# Shaping a minibinder against a DUF192 protein

The target was a DUF192 domain-containing protein from Methanosarcinales, possibly just one domain of it: MMLLKYDGTPIATHIECVTTMFRMMRGLMFRRKVPDDYAMVFVFPKPRNGSIHTLFMRFPIDVIFLNNDKIIIDIARLNPWTGYKHVRNVSYIIEMNAGVSDRYELATGTRLIFDTVATSISDQA

The starting design was a helical minibinder of 66 residues: DPLESLVFMGDPEPREALPALREFVAAYKRASPRQRRTARRILETALRDDPDDPFAQMYLAALEAV

Structure prediction before any mutation:
């Protein structure tokens, strides 16, 4: 599974899709670090308000909020413990290392390409 | 178990929320007083922005139950 920019440019190749309440609530809390090509993708079955906090985080992150068409509707960079962001009508949230959004020039209106493999993984669990 | 009672009252899939609530409460209990105040402040801010935020509701209720 890969996270791609609309033009096929790879952004992340180490993807963790989260669809369960436990995984979503836990997020990246307590982790020391993640690989440079890592992304955690939160998948909401229906659009809803999405809030991200950085309590118990150990490293800064870039947070990407997407609508159902996988178009970026908001971006934030959050530092450990002091970060909070709230966005309405969100279908996906993507968390990556801080700086990735700048590296790939991600902005509101950018479409991303990815599959929600977590649906298949949920069936196997 | 007060956390189990809290999960039953929520809208999200209750059985999947409980491990996250236990993990968060355990980390909160080990946190410094400053970190505990920060955690509560952030969660209260989340509820002010979205009173229906199920994650912030459950986290704050869990902290008050223990």
């Amino acid at each position: 599974m890969m996270l791609l920019k609309y033009d096929g440019t790879p952004i992340a190749t180490h993807i963790e899709c989260v669809t369960t309440m436990f995984r979503m609530m836990r997020g990246l809390m307590f982790r020391r670090k993640v690989p440079d090509d890592y992304a955690m993708v939160f998948v909401f079955p229906k659009p809803r308000n999405g809030s991200i906090h950085t309590l118990f985080m150990r490293f800064p992150i870039d947070v990407i909020f997407l609508n159902n068409d996988k178009i970026i509707i908001d971006i934030a960079r959050l530092n450990p413990w002091t970060g909070y962001k709230h966005v309405r009508n969100v279908s996906y949230i993507i968390e990556m290392n801080a700086g990735v959004s700048d590296r790939y020039e991600l902005a509101t209106g950018t479409r991303l390409i990815f599959d929600t493999v977590a649906t298949s993984i949920s069936d196997q669990a | 178990d007060p956390l189990e009672s809290l999960v039953f009252m929520g809208d999200p899939e209750p059985r999947e929320a409980l491990p996250a609530l236990r993990e968060f409460v355990a980390a909160y209990k080990r946190a410094s007083p400053r970190q505990r105040r920060t955690a509560r402040r952030i969660l209260e801010t989340a509820l002010r922005d979205d009173p229906d935020d199920p994650f912030a509701q459950m986290y704050l209720a869990a902290l008050e139950a223990v």

The binder's helices 2 and 4 met a greasy helical stretch of the target containing M21, F22 and M25. Helix 2 continued past the target's R26, F30, L55 and F56, while helix 3 ran from L55 and W81 to Y84 and H86.

All structures and binding outcomes here were estimated by computation, and none was measured. Each design was made from, and compared with, the best one so far, the incumbent. Every replacement was in the binder.

## Around the target's methionines and phenylalanines

The opening pair of replacements, F55→M and Y59→M, was predicted to benefit binding. In helix 4, M55 touched the target's M21, M24 and M25, as the phenylalanine had. M59 stayed against M25 but gave up the tyrosine's hydrogen bond to that residue's backbone. Flexible methionines may have fitted this patch more easily than rigid rings, though the design could not separate their contributions. Both were carried forward.

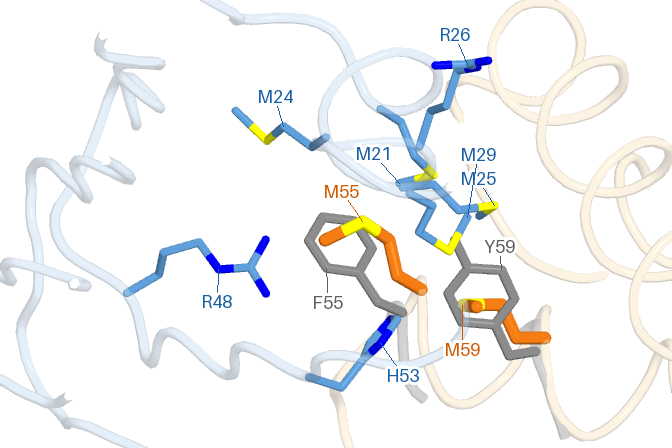
F55→M and Y59→M near the target's M21, M24 and M25, with old side chains in gray, new ones in orange and target residues in blue. These views use one predicted model apiece and draw its polar contacts as dashes; the discussion ignores those that don't recur across predictions.

Think of E16→V as a predicted downgrade to binding. The helix 2 glutamate had rested against the target's T20, whereas valine only grazed F22. The binder's A17 also lost touch with the target's M21, and its E23 stopped packing against R26. A short, branched side chain may have suited this edge of the helix poorly, and E16 stayed.

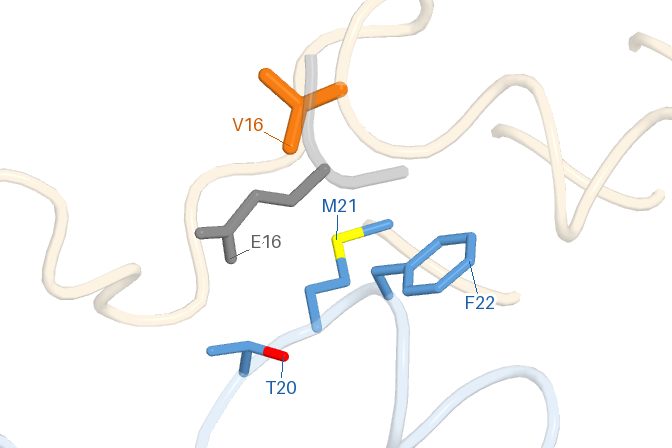
E16→V beside the target's T20, M21 and F22.

With P2→Y and P54→L, the binder was expected to hold the target more avidly than the incumbent did. Position 2, in helix 1, made no lasting target contact with either side chain. At position 54, in helix 4, leucine took over proline's contact with the target's M21. Leucine offers more hydrophobic surface, but the credit could belong to either replacement. The pair joined the incumbent.

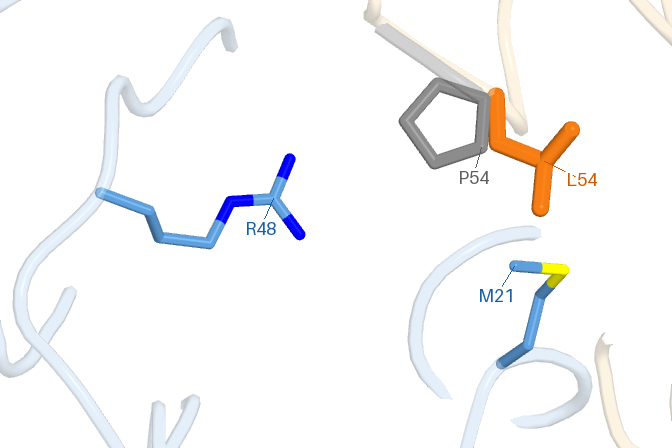
P54→L with the target's M21 and R48.

All told, the A27→R variant bound more weakly in the prediction. Like alanine, arginine lay against the target's F30 and F56 from helix 2, and extra contacts even appeared elsewhere. A long, charged side chain was probably an awkward fit against rings that a methyl group already reached. Alanine was retained.

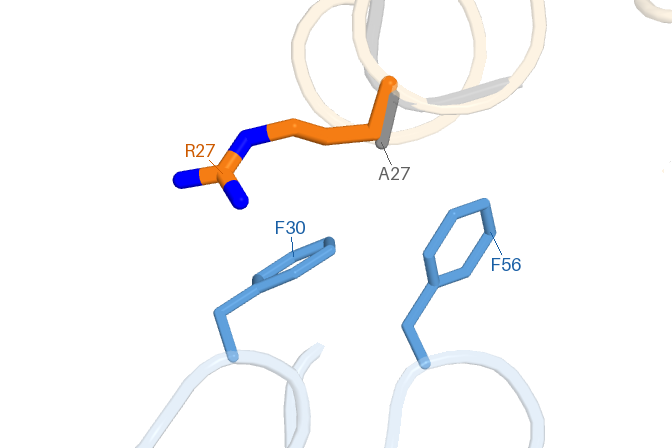
A27→R next to the target's F30 and F56.

For predicted binding, the combination of A20→L and Q35→L was severely detrimental. The binder's A20 had nestled against the target's F22 and M25, and Q35, in helix 3, against W81. The variant could not be placed reliably on the target, so its contacts were unknown. Leucine may have crowded the space around position 20, but neither replacement was tested alone, and both were dropped.

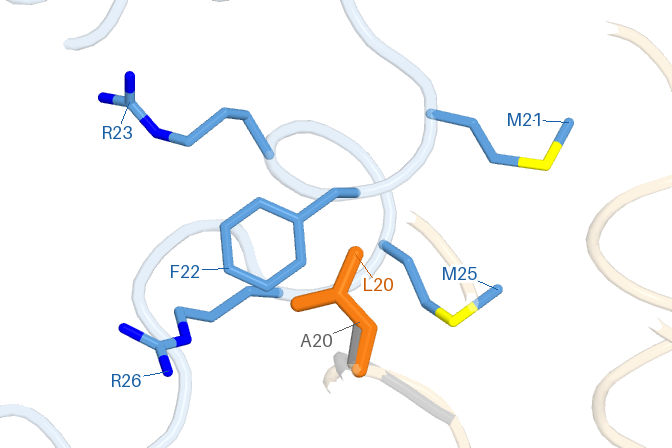
A20→L near the target's F22, M25 and R26, with the variant overlaid on the earlier design's pose.

The replacement P14→I was beneficial to modelled binding. Neither residue held a steady contact with the target, but the binder's nearby E16 gained a hydrogen bond to the backbone of the target's F22. Proline restricts the backbone, so removing it may have let this end of helix 2 settle differently. The design became the incumbent.

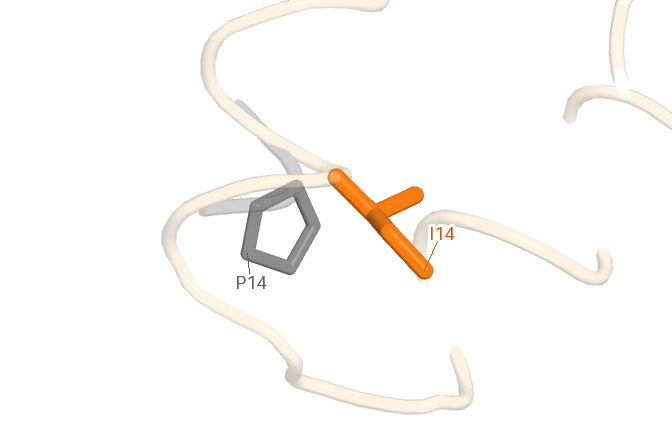
P14→I, with no target residue close enough to be drawn.

## Opposite the target's Y84 and H86

D49→N amounted to a major downgrade in predicted binding. The aspartate in helix 3 had hydrogen-bonded to the target's Y84 and packed against both Y84 and H86. Asparagine kept the bond and the H86 contact but no longer packed against Y84. Far away, the binder's E16 lost its hydrogen bonds to the target's T20 and F22, although it gained one to M21's backbone. The two side chains are nearly the same size, which suggested that aspartate's negative charge mattered, perhaps because of the neighboring histidine. D49 remained.

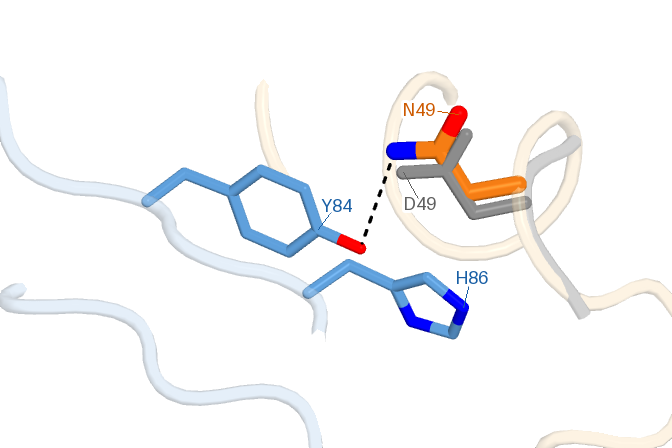
D49→N facing the target's Y84 and H86.

A binder carrying A17→Q and D49→Y was expected to bind far less avidly than the incumbent. No trustworthy pose emerged. The replacements had enlarged a small helix 2 residue lying against the target's M21 and removed the carboxylate beside Y84 and H86. Losing that charge fitted the asparagine result, though glutamine could also have contributed. Neither was kept.

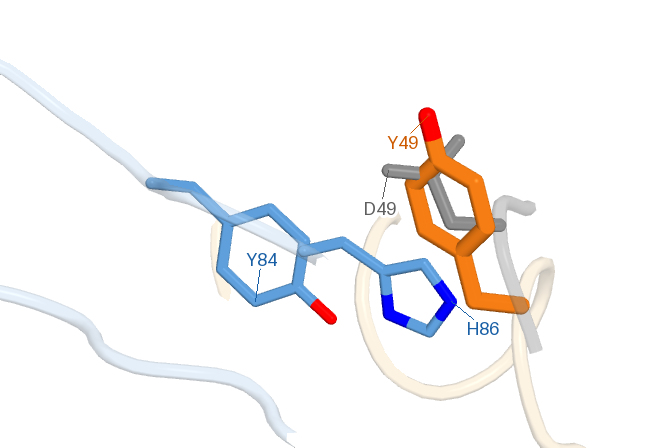
D49→Y with the target's Y84 and H86.

Taken together, D49→L and M59→I gave much weaker computed binding. Leucine touched the target's Y84 but could not hydrogen-bond to it, and it lost H86. Isoleucine kept methionine's contact with the target's M25, while the binder's E16 again lost its bonds to T20 and F22. The blame could not be divided, but a hydrophobic residue at position 49 had offered no rescue. The incumbent stood.

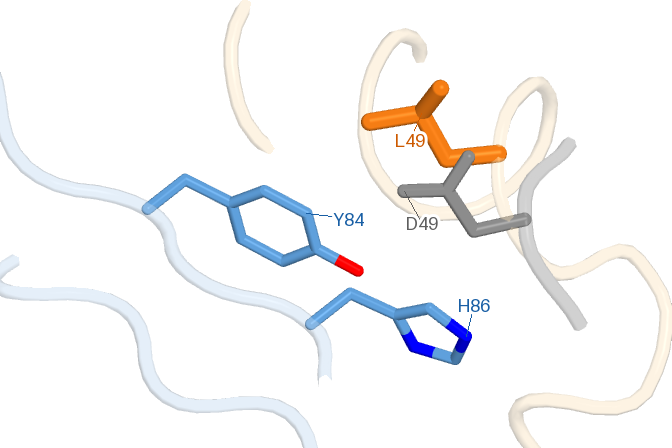
D49→L alongside the target's Y84 and H86.

## The target's F22, H53 and M25

For binding to the target, P19→V was predicted to be very harmful. Valine still touched the target's F22, but the binder's E16 lost its hydrogen bonds to T20 and F22, and its E23 left F30. Proline's ring often stacks well on aromatic side chains, and it may also have set the local shape of helix 2. Unlike the proline at position 14, this one stayed.

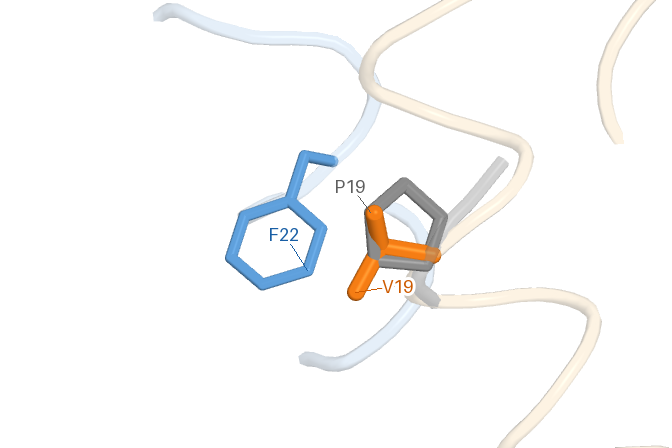
P19→V against the target's F22.

I42→T was an upgrade to modelled binding. Isoleucine had reached from helix 3 to the target's H53, L55 and Y84, whereas threonine touched only L55. The contacts alone did not explain the gain. A smaller, more polar side chain may have been easier to accommodate beside the histidine and tyrosine. T42 was carried forward.

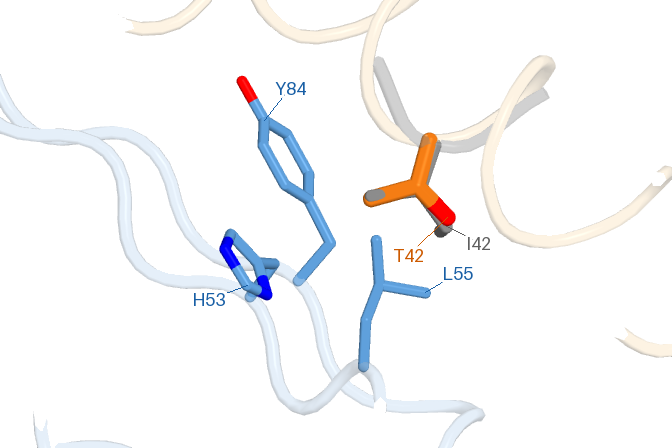
I42→T among the target's H53, L55 and Y84.

With M59→K, the binder was expected to bind about as avidly as the incumbent. Lysine preserved the packing against the target's M25 and added hydrogen bonds to its backbone and to H53. The cost of drawing a charged group out of water may have offset those bonds. With no clear advantage to lysine, methionine remained.

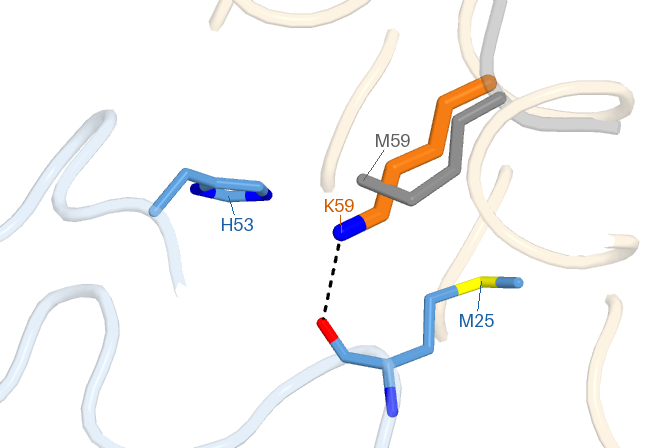
M59→K near the target's M25 and H53.

All told, the M55→F variant was predicted to bind more weakly. The restored phenylalanine met the same target residues, M21, M24 and M25, and the binder's A17 and M58 even gained contact with M25. This reversal isolated half of the opening pair and supported methionine at position 55, plausibly because it could mold itself to the patch. M55 was kept.

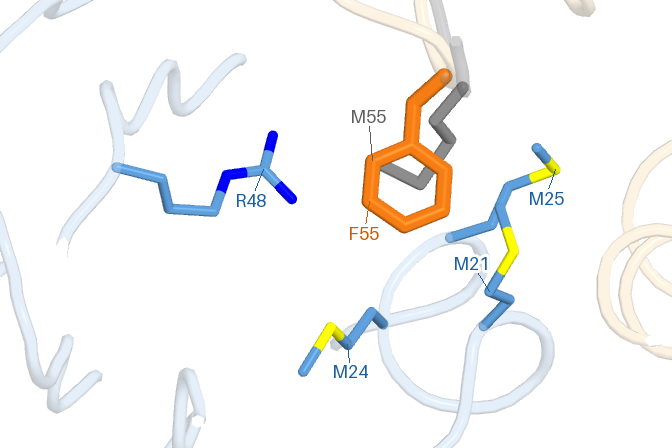
M55→F beside the target's M21, M24 and M25.

## The target's F56, W81 and the edges of the site

For predicted binding, Y28→W was strongly detrimental. The helix 2 tyrosine had only brushed the target's F56, while tryptophan pressed against L55, F56 and W81. Meanwhile the binder's F24 shifted from L55 and F56 to M25 and F30, and its A20 lost M25. The larger ring appeared to win its contacts by displacing a well-seated neighbor, and it was discarded.

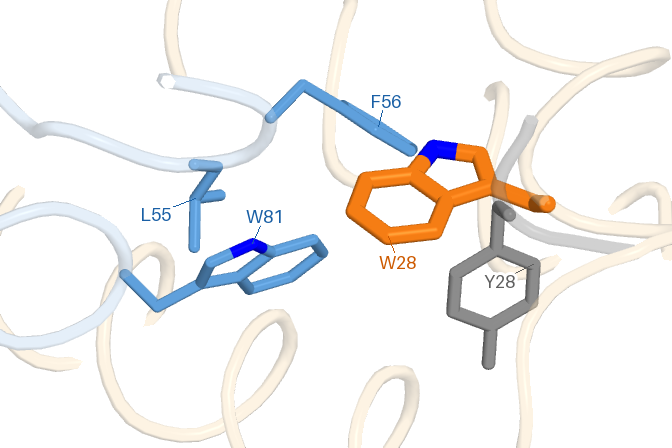
Y28→W by the target's L55, F56 and W81.

A31→G did great harm to computed binding. Alanine, in the loop between helices 2 and 3, had touched the target's F56, and glycine made no lasting contact. Removing the methyl group probably cost a useful hydrophobic contact and may also have loosened the loop. A31 stayed.

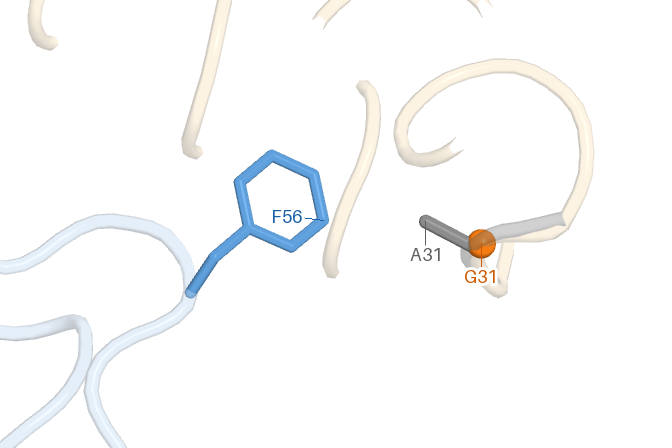
A31→G next to the target's F56.

E16→F proved a downgrade in the prediction. Glutamate, which in this incumbent simply packed against the target's F22, gave way to a ring that scarcely reached it. Both a small and a large hydrophobic replacement had now fallen short, suggesting that this edge preferred a flexible, polar side chain. Glutamate was retained.

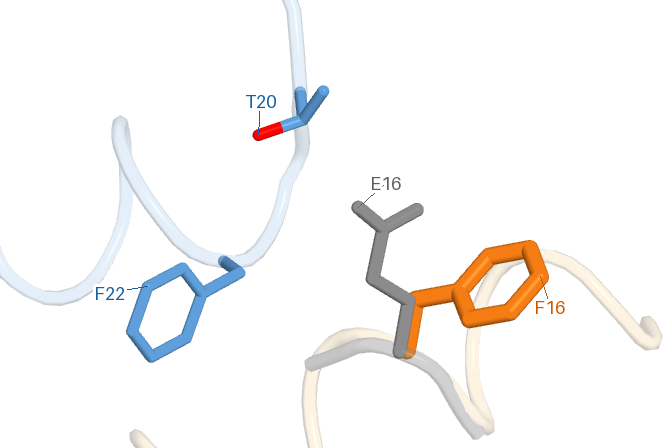
E16→F with the target's T20 and F22.

The binder with Q35→M and D50→S was expected to bind less avidly than the incumbent. Methionine kept glutamine's contact with the target's W81. In the loop after helix 3, serine hydrogen-bonded to the target's N49, which aspartate had packed against. These contacts did not account for the decline or show which replacement caused it, and both were set aside.

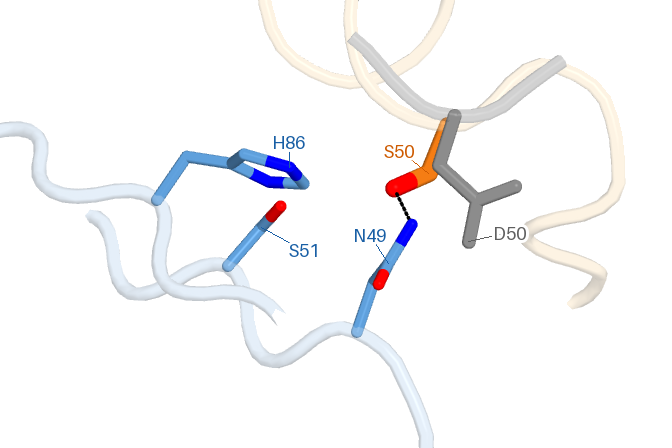
D50→S near the target's N49, S51 and H86.

Altogether, the variant with E13→S and T38→S had far weaker modelled binding. The helix 2 glutamate had lain against the target's M21, which serine hardly reached. In helix 3, S38 traded threonine's packing against the target's W81 for a hydrogen bond to its backbone. Lost packing at either site could have been responsible, and neither replacement was adopted.

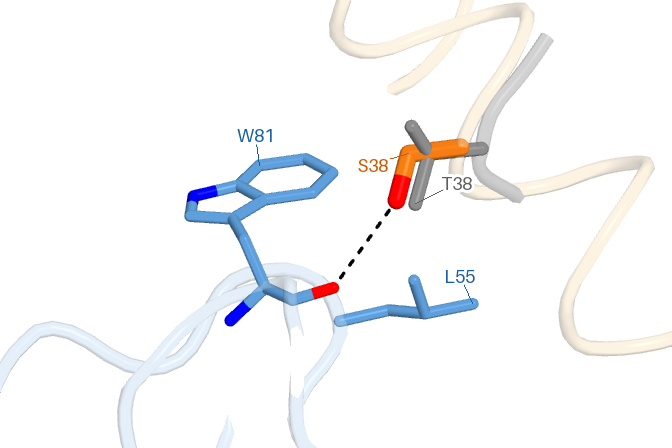
T38→S beside the target's L55 and W81.

## What this target wants from a binder

The best design carried P2→Y, P14→I, I42→T, P54→L, F55→M and Y59→M, and was predicted to bind far better than the start, with a confidently modelled interface.

Its sequence was: DYLESLVFMGDPEIREALPALREFVAAYKRASPRQRRTARRTLETALRDDPDDLMAQMMLAALEAV

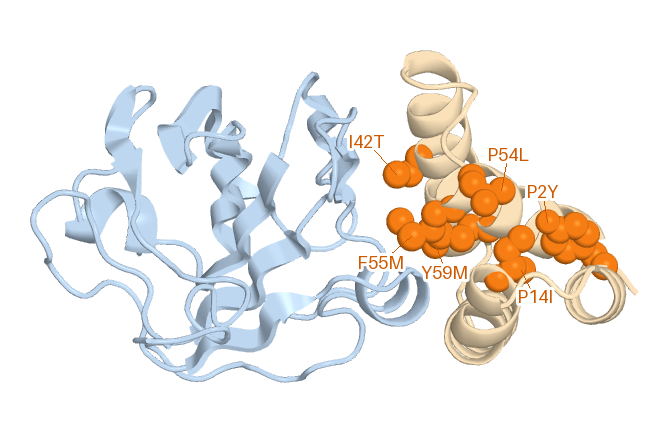
The final complex, with the target in pale blue, the binder in pale orange and the side chains that differ from the start as orange spheres.

Against the target's M21, M24 and M25, the predictions favored flexible hydrophobic side chains, most clearly methionine at binder position 55. L54 and M59 accompanied it, with lysine doing about as well at 59. Beside the target's F22, they favored the binder's P19 and E16, while nearby position 14 did better with isoleucine than proline.

Around the target's F30, L55 and F56, the preferred arrangement was the binder's F24 supported by small alanines at 27 and 31, with tyrosine rather than tryptophan at 28. Along helix 3, the predictions favored threonine at 42 and an aspartate at 49, facing the target's Y84 and H86. The binder's E13, A17, A20, Q35, T38 and D50 also lined the interface, but were changed only in pairs, so their individual needs remained uncertain.

The changes to avoid, by these predictions, were neutralizing position 49, replacing P19 with valine, making position 16 hydrophobic, adding bulk at 27 or 28, and stripping the methyl group from 31. Extra contacts and hydrogen bonds were an unreliable guide, and how a side chain fitted among its neighbors appeared to matter more.